A glutamine on an exposed helix sits at the centre of this binding site, with a lysine and a phenylalanine beside it and acidic residues on either flank. The target is a VapC family toxin of a type II toxin-antitoxin system from Cytophagales, possibly a single domain of it, and the binder is a nanobody. All structures and effects described here come from a structural model and remain unverified by experiment.

Target sequence: MAAGYLSDTNTLIDYLSEKYPTQALEWLDGIYETEAAISVINQIEALGFNFENPEEEQKCLQFVDASVIYPLDDEVVSRTIQLRKQVKIKLPDAIVAATALVHDLQLISRNTADFNKISGLVVINPYELPQS

Starting nanobody: QVQLAESGGGLVQAGGSLRLSCAASGRTLSDGYSGWFRQAPGKERDFVAGIFGEDDTTYYADSVKGRFTITRDNYKNTLYLQMDSLKPEDTAVYYCKGSPGKNFFIRRNDVWGQGTLVTVSS

The predicted pose of the binder on its target:
């Protein structure tokens, strides 16, 4: 099976607000046309976010509705516990990282400083995509 | 292919009314997002009003609430903006935007009209 992607909350918000460079937006368009995937943590954070623009809020609702949402199940809980013992990381971020590890997903996030501490996790920051 | 064409702009006195139309060709807008934006001279494009989904949920910018009404006619595939109690600060080029389909969150699907000028004189 081909490896998939997991988007964190900031990736979702930055994409909907079109904050990324054009090349990154086009790359994310392709990913999301195939499959949008988030953890339940990202669902909670995104739907709890107060968008100033009602259009972006409606797009966020549809993004979440169309997404594969990975639950905080026993396997993710166990991996989250392991990560919290190994690195200093906030609980929501640990759950997102564990979700990506358990399901063999590449994490799309601008927060590379915290996630790069985690062995085996592939993190892609759309702001830092190679220019070519 | 989807194309949007605005009409109904023009010159109107303060306190007057105008009705803008946005005719869509090709794909229907009835199951996605449709909305109006405006750009005053020297300013950024601002949200005015939006209509979402099959239940036609509407939202308005604070500056136009109670004065403007957005509607969508599915038979004509046309979006409308009824503008009442117009003020000089409503002067702008008005743009229609559509994001059709169930995946309207994907920005590549966004479509803009060419704009229609509204001038409100005091």
């Amino acid at each position: 099976m081909a490896a998939g992607y997991l988007s964190d909350t900031n990736t979702l918000i930055d994409y909907l607000s079109e904050k990324y460079p054009t090349q990154a937006l086009e790359w994310l368009d392709g990913i999301y046309e195939t499959e949008a995937a988030i953890s339940v943590i990202n669902q909670i954070e995104a739907l709890g976010f107060n968008f100033e623009n009602p259009e972006e809020e409606q797009k966020c609702l549809q993004f979440v509705d169309a997404s594969v949402i990975y639950p905080l199940d026993d396997e993710v809980v166990s991996r989250t516990i392991q990560l919290r013992k190994q690195v200093k990381i906030k609980l929501p971020d640990a759950i997102v990282a564990a979700t990506a590890l358990v399901h063999d997903l590449q994490l799309i996030s601008r927060n590379t400083a915290d996630f790069n501490k985690i062995s085996g996790l592939v993190v892609i920051n759309p702001y830092e995509l190679p220019q070519s | 292919q989807v194309q949007l064409a605005e009409s109904g702009g023009g010159l109107v006195q303060a306190g007057g009314s105008l009705r803008l139309s946005c005719a869509a060709s090709g794909r229907t807008l009835s199951d996605g997002y449709s909305g109006w934006f405006r750009q005053a001279p020297g300013k950024e494009r601002d949200f005015v009003a939006g209509i979402f989904g099959e239940d036609d949920t509407t939202y308005y910018a604070d500056s136009v609430k109670g004065r403007f009404t957005i509607t969508r006619d599915n038979y004509k595939n046309t979006l409308y903006l009824q503008m009442d109690s117009l003020k000089p600060e409503d002067t702008a080029v008005y743009y229609c935007k559509g994001s059709p389909g169930k995946n309207f969150f994907i920005r590549r699907n966004d479509v803009w009209g060419q704009g229609t000028l509204v001038t409100v004189s005091s």

Residues are numbered sequentially along each chain, not by an antibody scheme. Every edit is made in the binder, and each design is compared with the reference, the best design so far, which begins as the starting nanobody.

F105T is predicted to reduce binding sharply. In the reference, this CDR3 phenylalanine lies against target K59, Q62, F63 and A66, and its backbone hydrogen-bonds to Q62. The threonine design has no reliable bound pose, probably because so short a side chain cannot cover this partly hydrophobic patch.

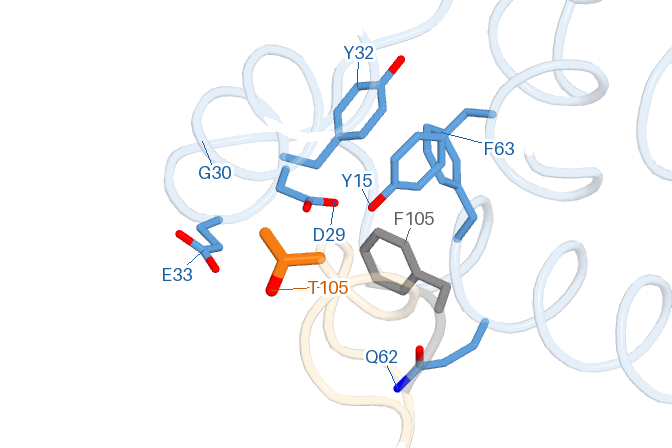
F105T overlaid on the reference pose near target Y32, Q62 and F63, with the old side chain gray, the new one orange and target residues blue. These views use one predicted model apiece and draw its polar contacts as dashes; the description keeps to bonds found in a majority of the models.

Applied to the reference, Y33D is predicted to be highly detrimental to binding. The CDR1 tyrosine rests on target E55, whereas with aspartate the model cannot place the binder with confidence. The edit removes a ring and brings a negative charge toward a glutamate, and both may contribute.

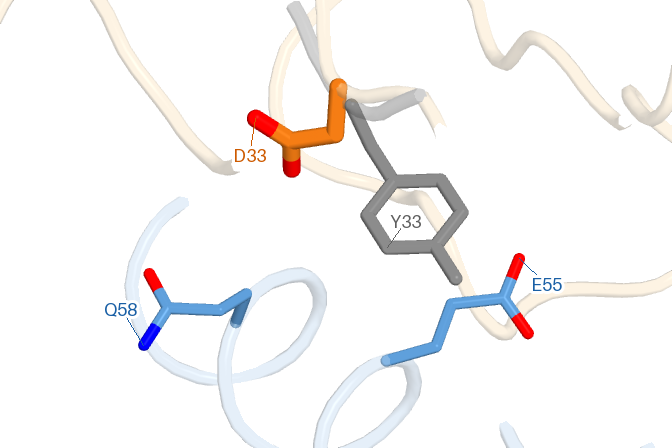
Y33D overlaid on the reference pose, with target E55 and Q58.

With F104D, modelled affinity weakens greatly. This CDR3 ring spans target Q58, K59 and Q62, while its backbone hydrogen-bonds to Q62. Aspartate leaves the docking uncertain, which suggests that a possible charge pair with the lysine is no substitute for broad contact along the helix.

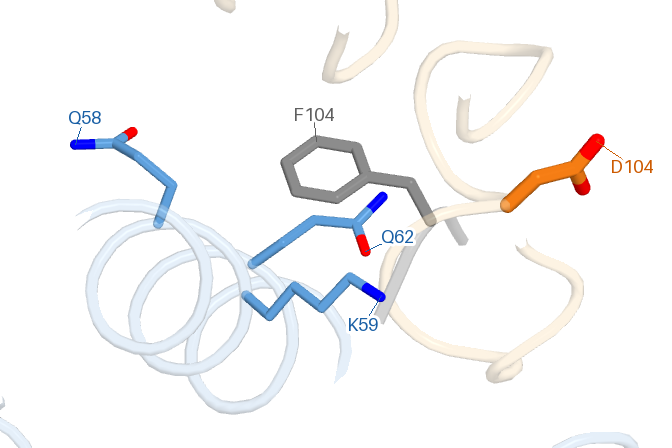
F104D overlaid on the reference pose, with target Q58, K59 and Q62.

For F52D, the prediction is much reduced binding. The CDR2 phenylalanine covers target E55 and Q58, and no dependable complex emerges without it. As at binder position 33, lost packing and repulsion from the glutamate are both plausible causes.

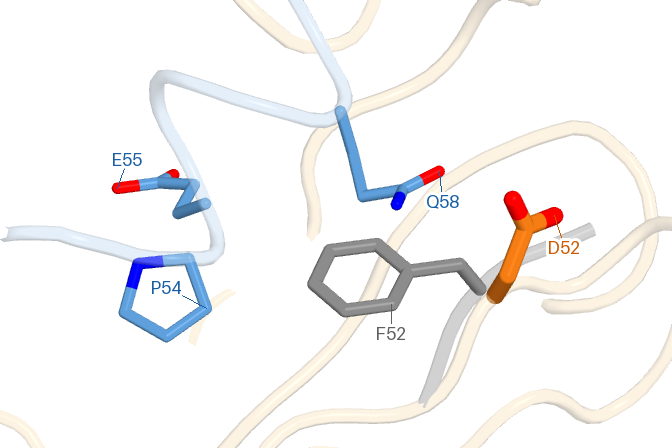
F52D overlaid on the reference pose, with target P54, E55 and Q58.

In this binder, R107W is expected to be very unfavorable for binding. The CDR3 arginine forms a salt bridge with target D29, lies along Y15, L25 and D29, and hydrogen-bonds to Y15 through its backbone. Tryptophan yields no trustworthy pose; its rigid, neutral ring presumably cannot reproduce a flexible chain tipped with a charge.

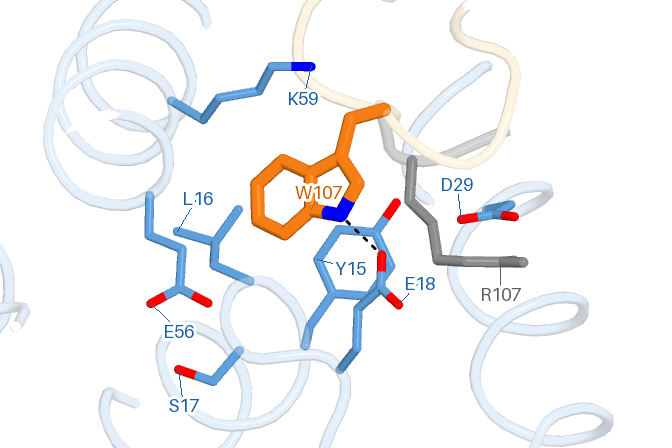
R107W with target Y15, L16, E18 and D29.

F104N greatly weakens predicted affinity. The phenylalanine's contacts with target Q58, K59 and Q62 again give way to an uncertain pose. Because asparagine is neutral, the shared problem with aspartate appears to be loss of the ring more than added charge.

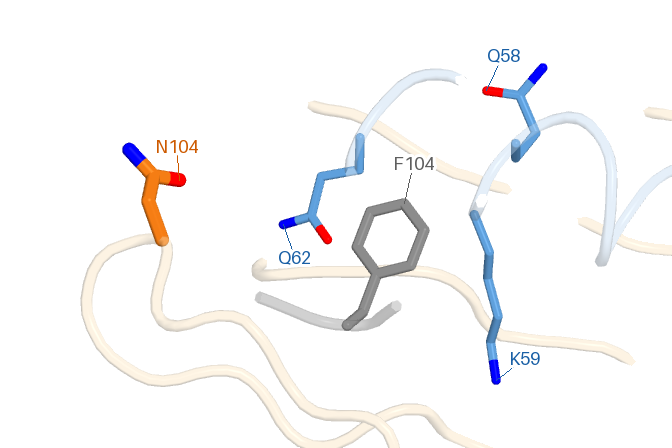
F104N overlaid on the reference pose, with target Q58, K59 and Q62.

R108H is predicted to reduce binding. This CDR3 arginine forms salt bridges with target D29 and E33 and a hydrogen bond to the backbone of E26. Histidine still touches both acids and hydrogen-bonds to them, but the salt bridges and the E26 bond disappear, as do the backbone bonds from binder F104 and F105 to target Q62. A shorter, largely neutral side chain seems to hold the loop less well against this acidic surface.

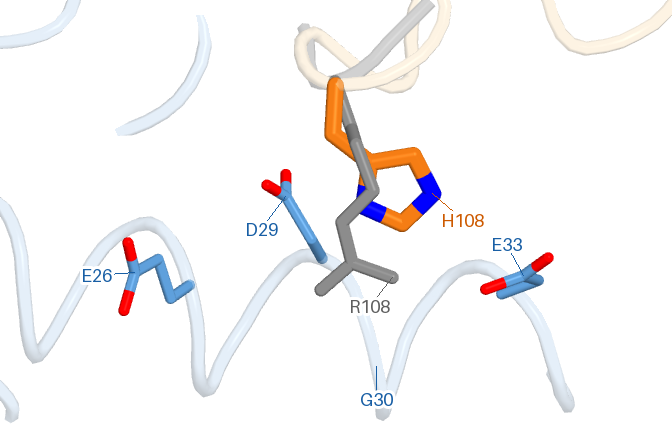
R108H with target E26, D29 and E33.

Applied to the reference, Y33R is predicted to be detrimental to binding. Arginine could in principle pair with target E55, on which the tyrosine rests, yet no convincing pose results. With both charges disfavored here, the aromatic ring is probably what matters.

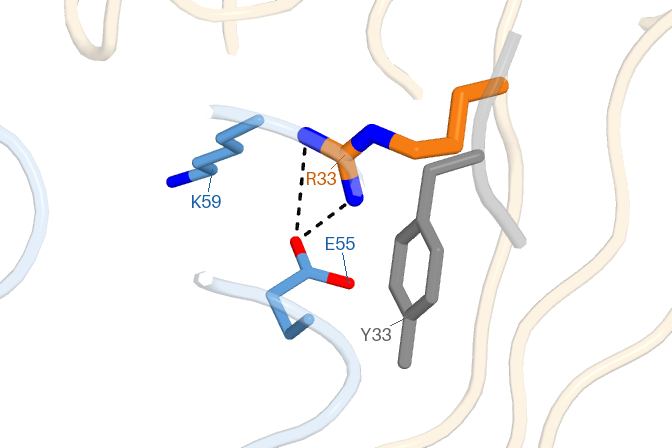
Y33R with target E55 and K59.

With R107S, computed affinity falls steeply. The arginine's salt bridge to target D29 and its packing against Y15 and L25 have no clear replacement, since the binder's placement becomes unreliable. Serine offers neither the reach nor the charge that these contacts seem to require.

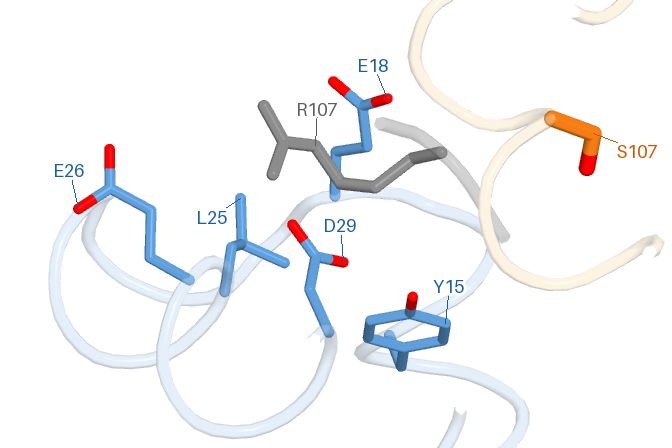
R107S with target Y15, E18, L25 and D29.

For K97R, the prediction is reduced binding. The lysine, at the base of CDR3, packs against target E55 and forms a salt bridge with it, close to the like charge of target K59. Arginine keeps the bridge and that proximity but loses the packing, and the backbone bonds from binder F104 and F105 to target Q62 are lost too. The bulkier tip may shift the loop even though the charge is conserved.

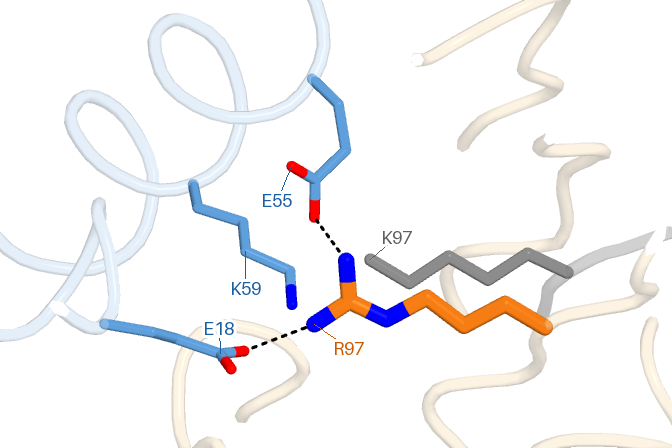
K97R with target E18, E55 and K59.

In this binder, R107N is expected to be unfavorable for binding, and its pose is in doubt. Asparagine can donate hydrogen bonds but cannot replace the salt bridge to target D29, and it has little length to lay along Y15 and L25. The contacts do not explain why it costs less than serine or tryptophan.

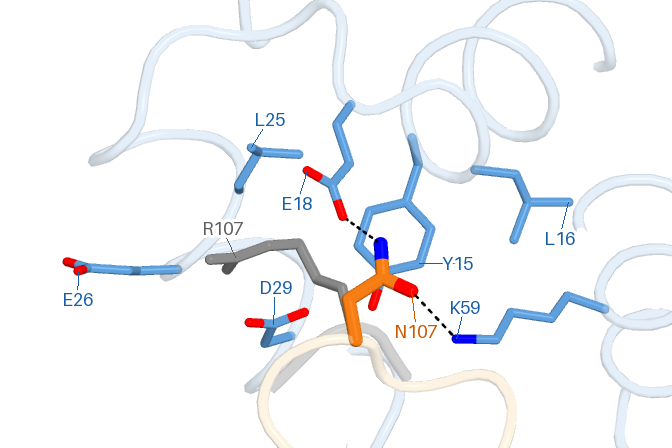
R107N with target Y15, E18, L25 and D29.

I106G greatly weakens predicted affinity. The CDR3 isoleucine sits against target D29, Y32 and E33, and the glycine design has no well-defined bound position. Removing the side chain likely both empties this contact and loosens the loop.

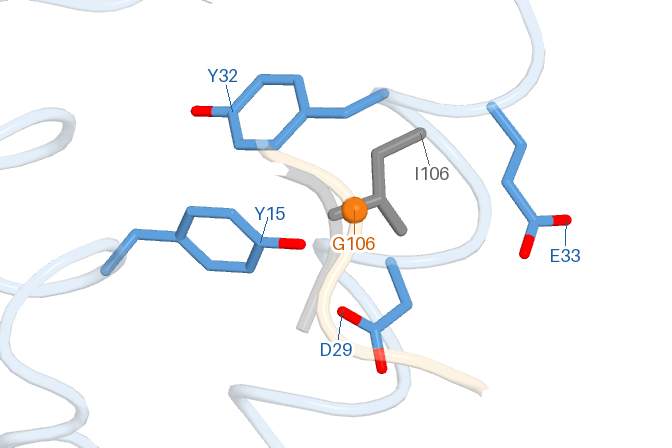
I106G with target Y15, D29, Y32 and E33.

I106T is predicted to reduce binding, again without a reliable pose. Threonine retains the branching of isoleucine, which may explain the smaller penalty than with glycine. It is shorter and more polar, however, and presumably a poorer partner for target Y32.

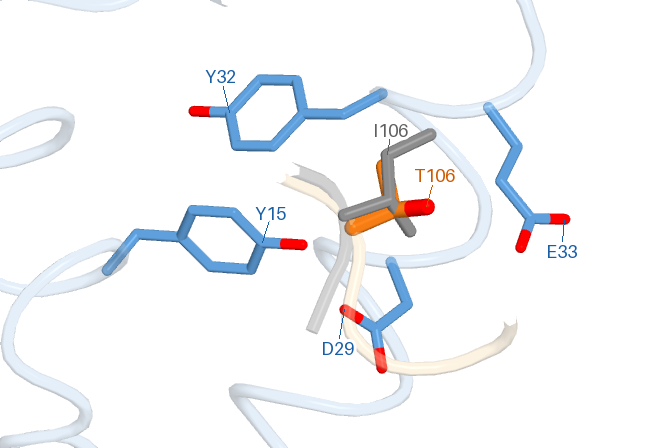
I106T with target Y15, D29, Y32 and E33.

Applied to the reference, R107M is predicted to be highly detrimental to binding. Methionine is long and flexible enough that it might pack against target Y15 and L25, but it cannot form the salt bridge to D29, and the complex is poorly defined. All the replacements tried here lack a positive charge, pointing to charge as a requirement.

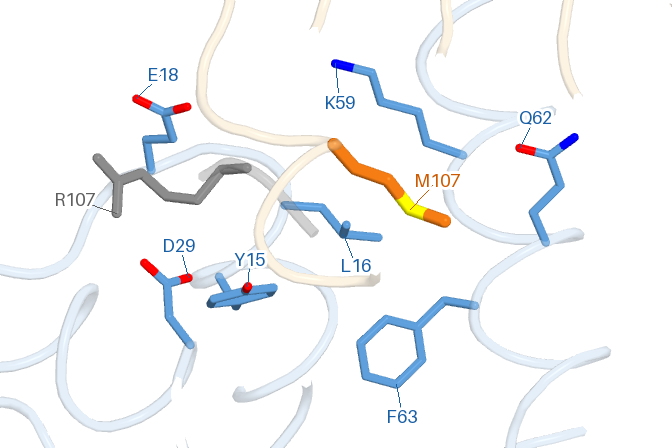
R107M with target Y15, E18, D29 and F63.

With D110S, modelled affinity weakens greatly. This CDR3 aspartate forms a salt bridge with target K59 while lying near the like charges of E18 and E55. Serine would relieve that repulsion, yet it gives no credible pose, so the bridge, or a role in shaping the loop, appears to outweigh it.

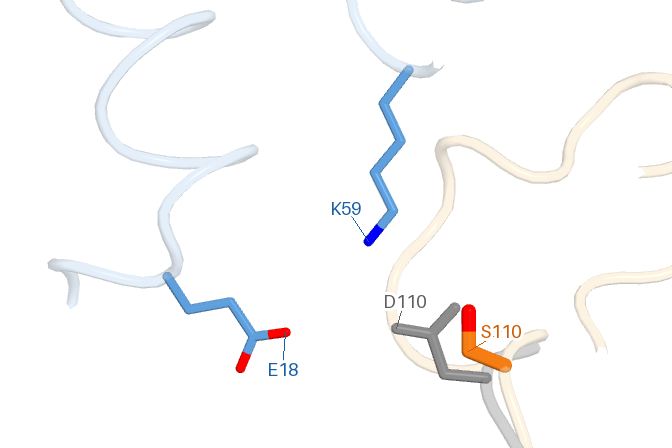
D110S with target E18 and K59.

For F104Y, the prediction is enhanced binding, and this design becomes the reference. Tyrosine keeps the packing on target K59 and Q62 and the backbone bond to Q62, though not the contact with Q58. Elsewhere, binder R107 gains a salt bridge with target E18. Unlike aspartate and asparagine, tyrosine preserves the ring; the benefit may come from a small adjustment of the loop, as the hydroxyl has no evident partner.

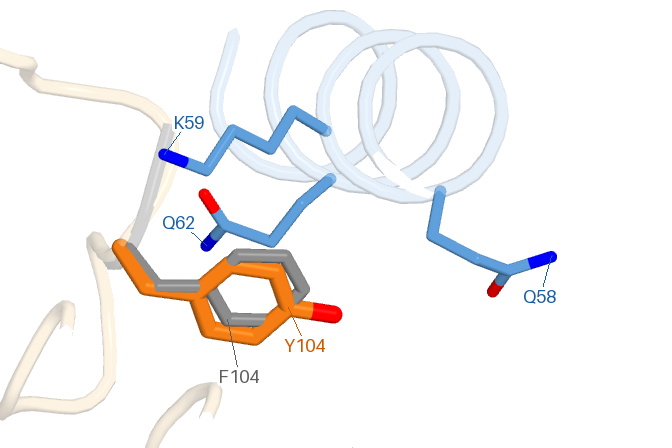
F104Y with target Q58, K59 and Q62.

Added to the F104Y reference, Y59Q is predicted to be highly beneficial for binding and is carried forward. The CDR2 tyrosine touches target P54 and Q58 and hydrogen-bonds to Q58. Glutamine stays against P54 and bonds to its backbone instead. Target Q58 now contacts binder Y33 and Y104, accepting or donating a hydrogen bond with the latter. In exchange, binder F52 loses contact with target E55, and binder R108 loses its bond to target E26 and its salt bridge to D29. The slimmer side chain may let the interface settle more closely around Q58.

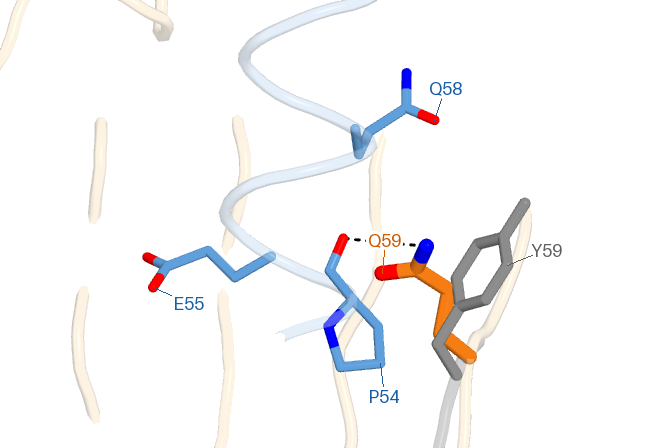
Y59Q with target P54, E55 and Q58.

Made on the reference carrying F104Y and Y59Q, N103W improves predicted affinity and is retained. The CDR3 asparagine only grazes target Q62 and A66, whereas tryptophan packs against both. Its broad ring probably helps by covering helix surface that was little used.

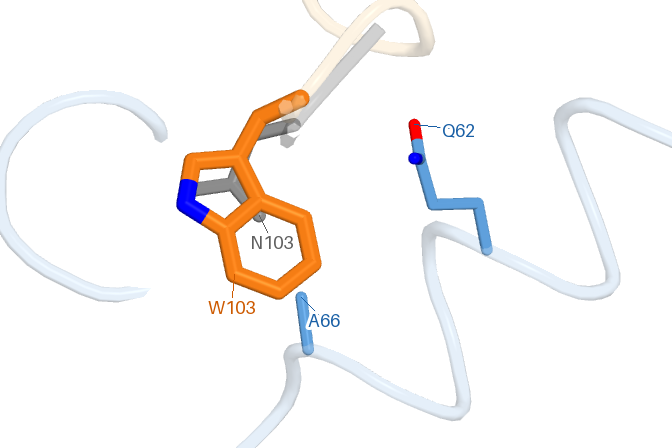
N103W with target Q62 and A66.

The best design overall combines Y59Q, N103W and F104Y. It has a confidently modelled interface and is predicted to bind far better than the starting nanobody.

Final nanobody: QVQLAESGGGLVQAGGSLRLSCAASGRTLSDGYSGWFRQAPGKERDFVAGIFGEDDTTQYADSVKGRFTITRDNYKNTLYLQMDSLKPEDTAVYYCKGSPGKWYFIRRNDVWGQGTLVTVSS

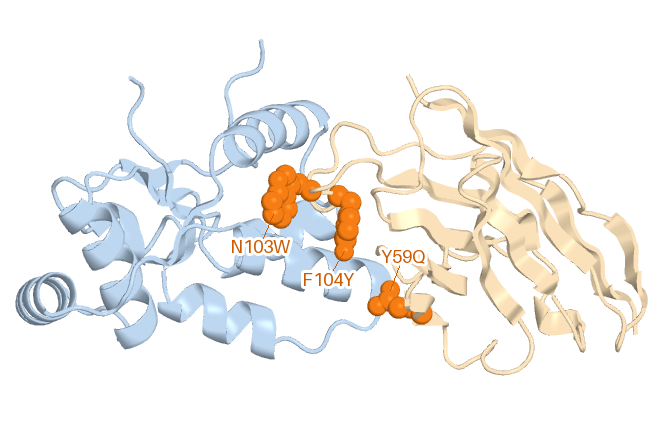
The whole final complex, with the target pale blue, the binder pale orange and the side chains that differ from the start as orange spheres.

Against this target, the predictions favor aromatic cover along the helix that runs from P54 to A66. Binder W103, Y104 and F105 supply rings around target Q62, while the backbone of binder residues 102, 104 and 105 hydrogen-bonds to it. Binder Y33 and F52 add rings near target E55 and Q58, and framework F37 and F47, neither of them edited, cover the start of the helix. At binder position 59, glutamine bonding to the target P54 backbone is preferred to tyrosine, and position 106 favors a hydrophobic side chain such as isoleucine against target Y32.

Around this packing, the predictions favor specific charge pairs: binder R107 with target E18 and D29, binder R108 with target E33, binder K97 with target E55, and binder D110 with target K59. They disfavor removing these charges, exchanging lysine for arginine at binder position 97, shrinking position 106, or replacing the rings at 33, 52, 104 and 105 with small polar or charged side chains, even where an opposite charge lies nearby on the target.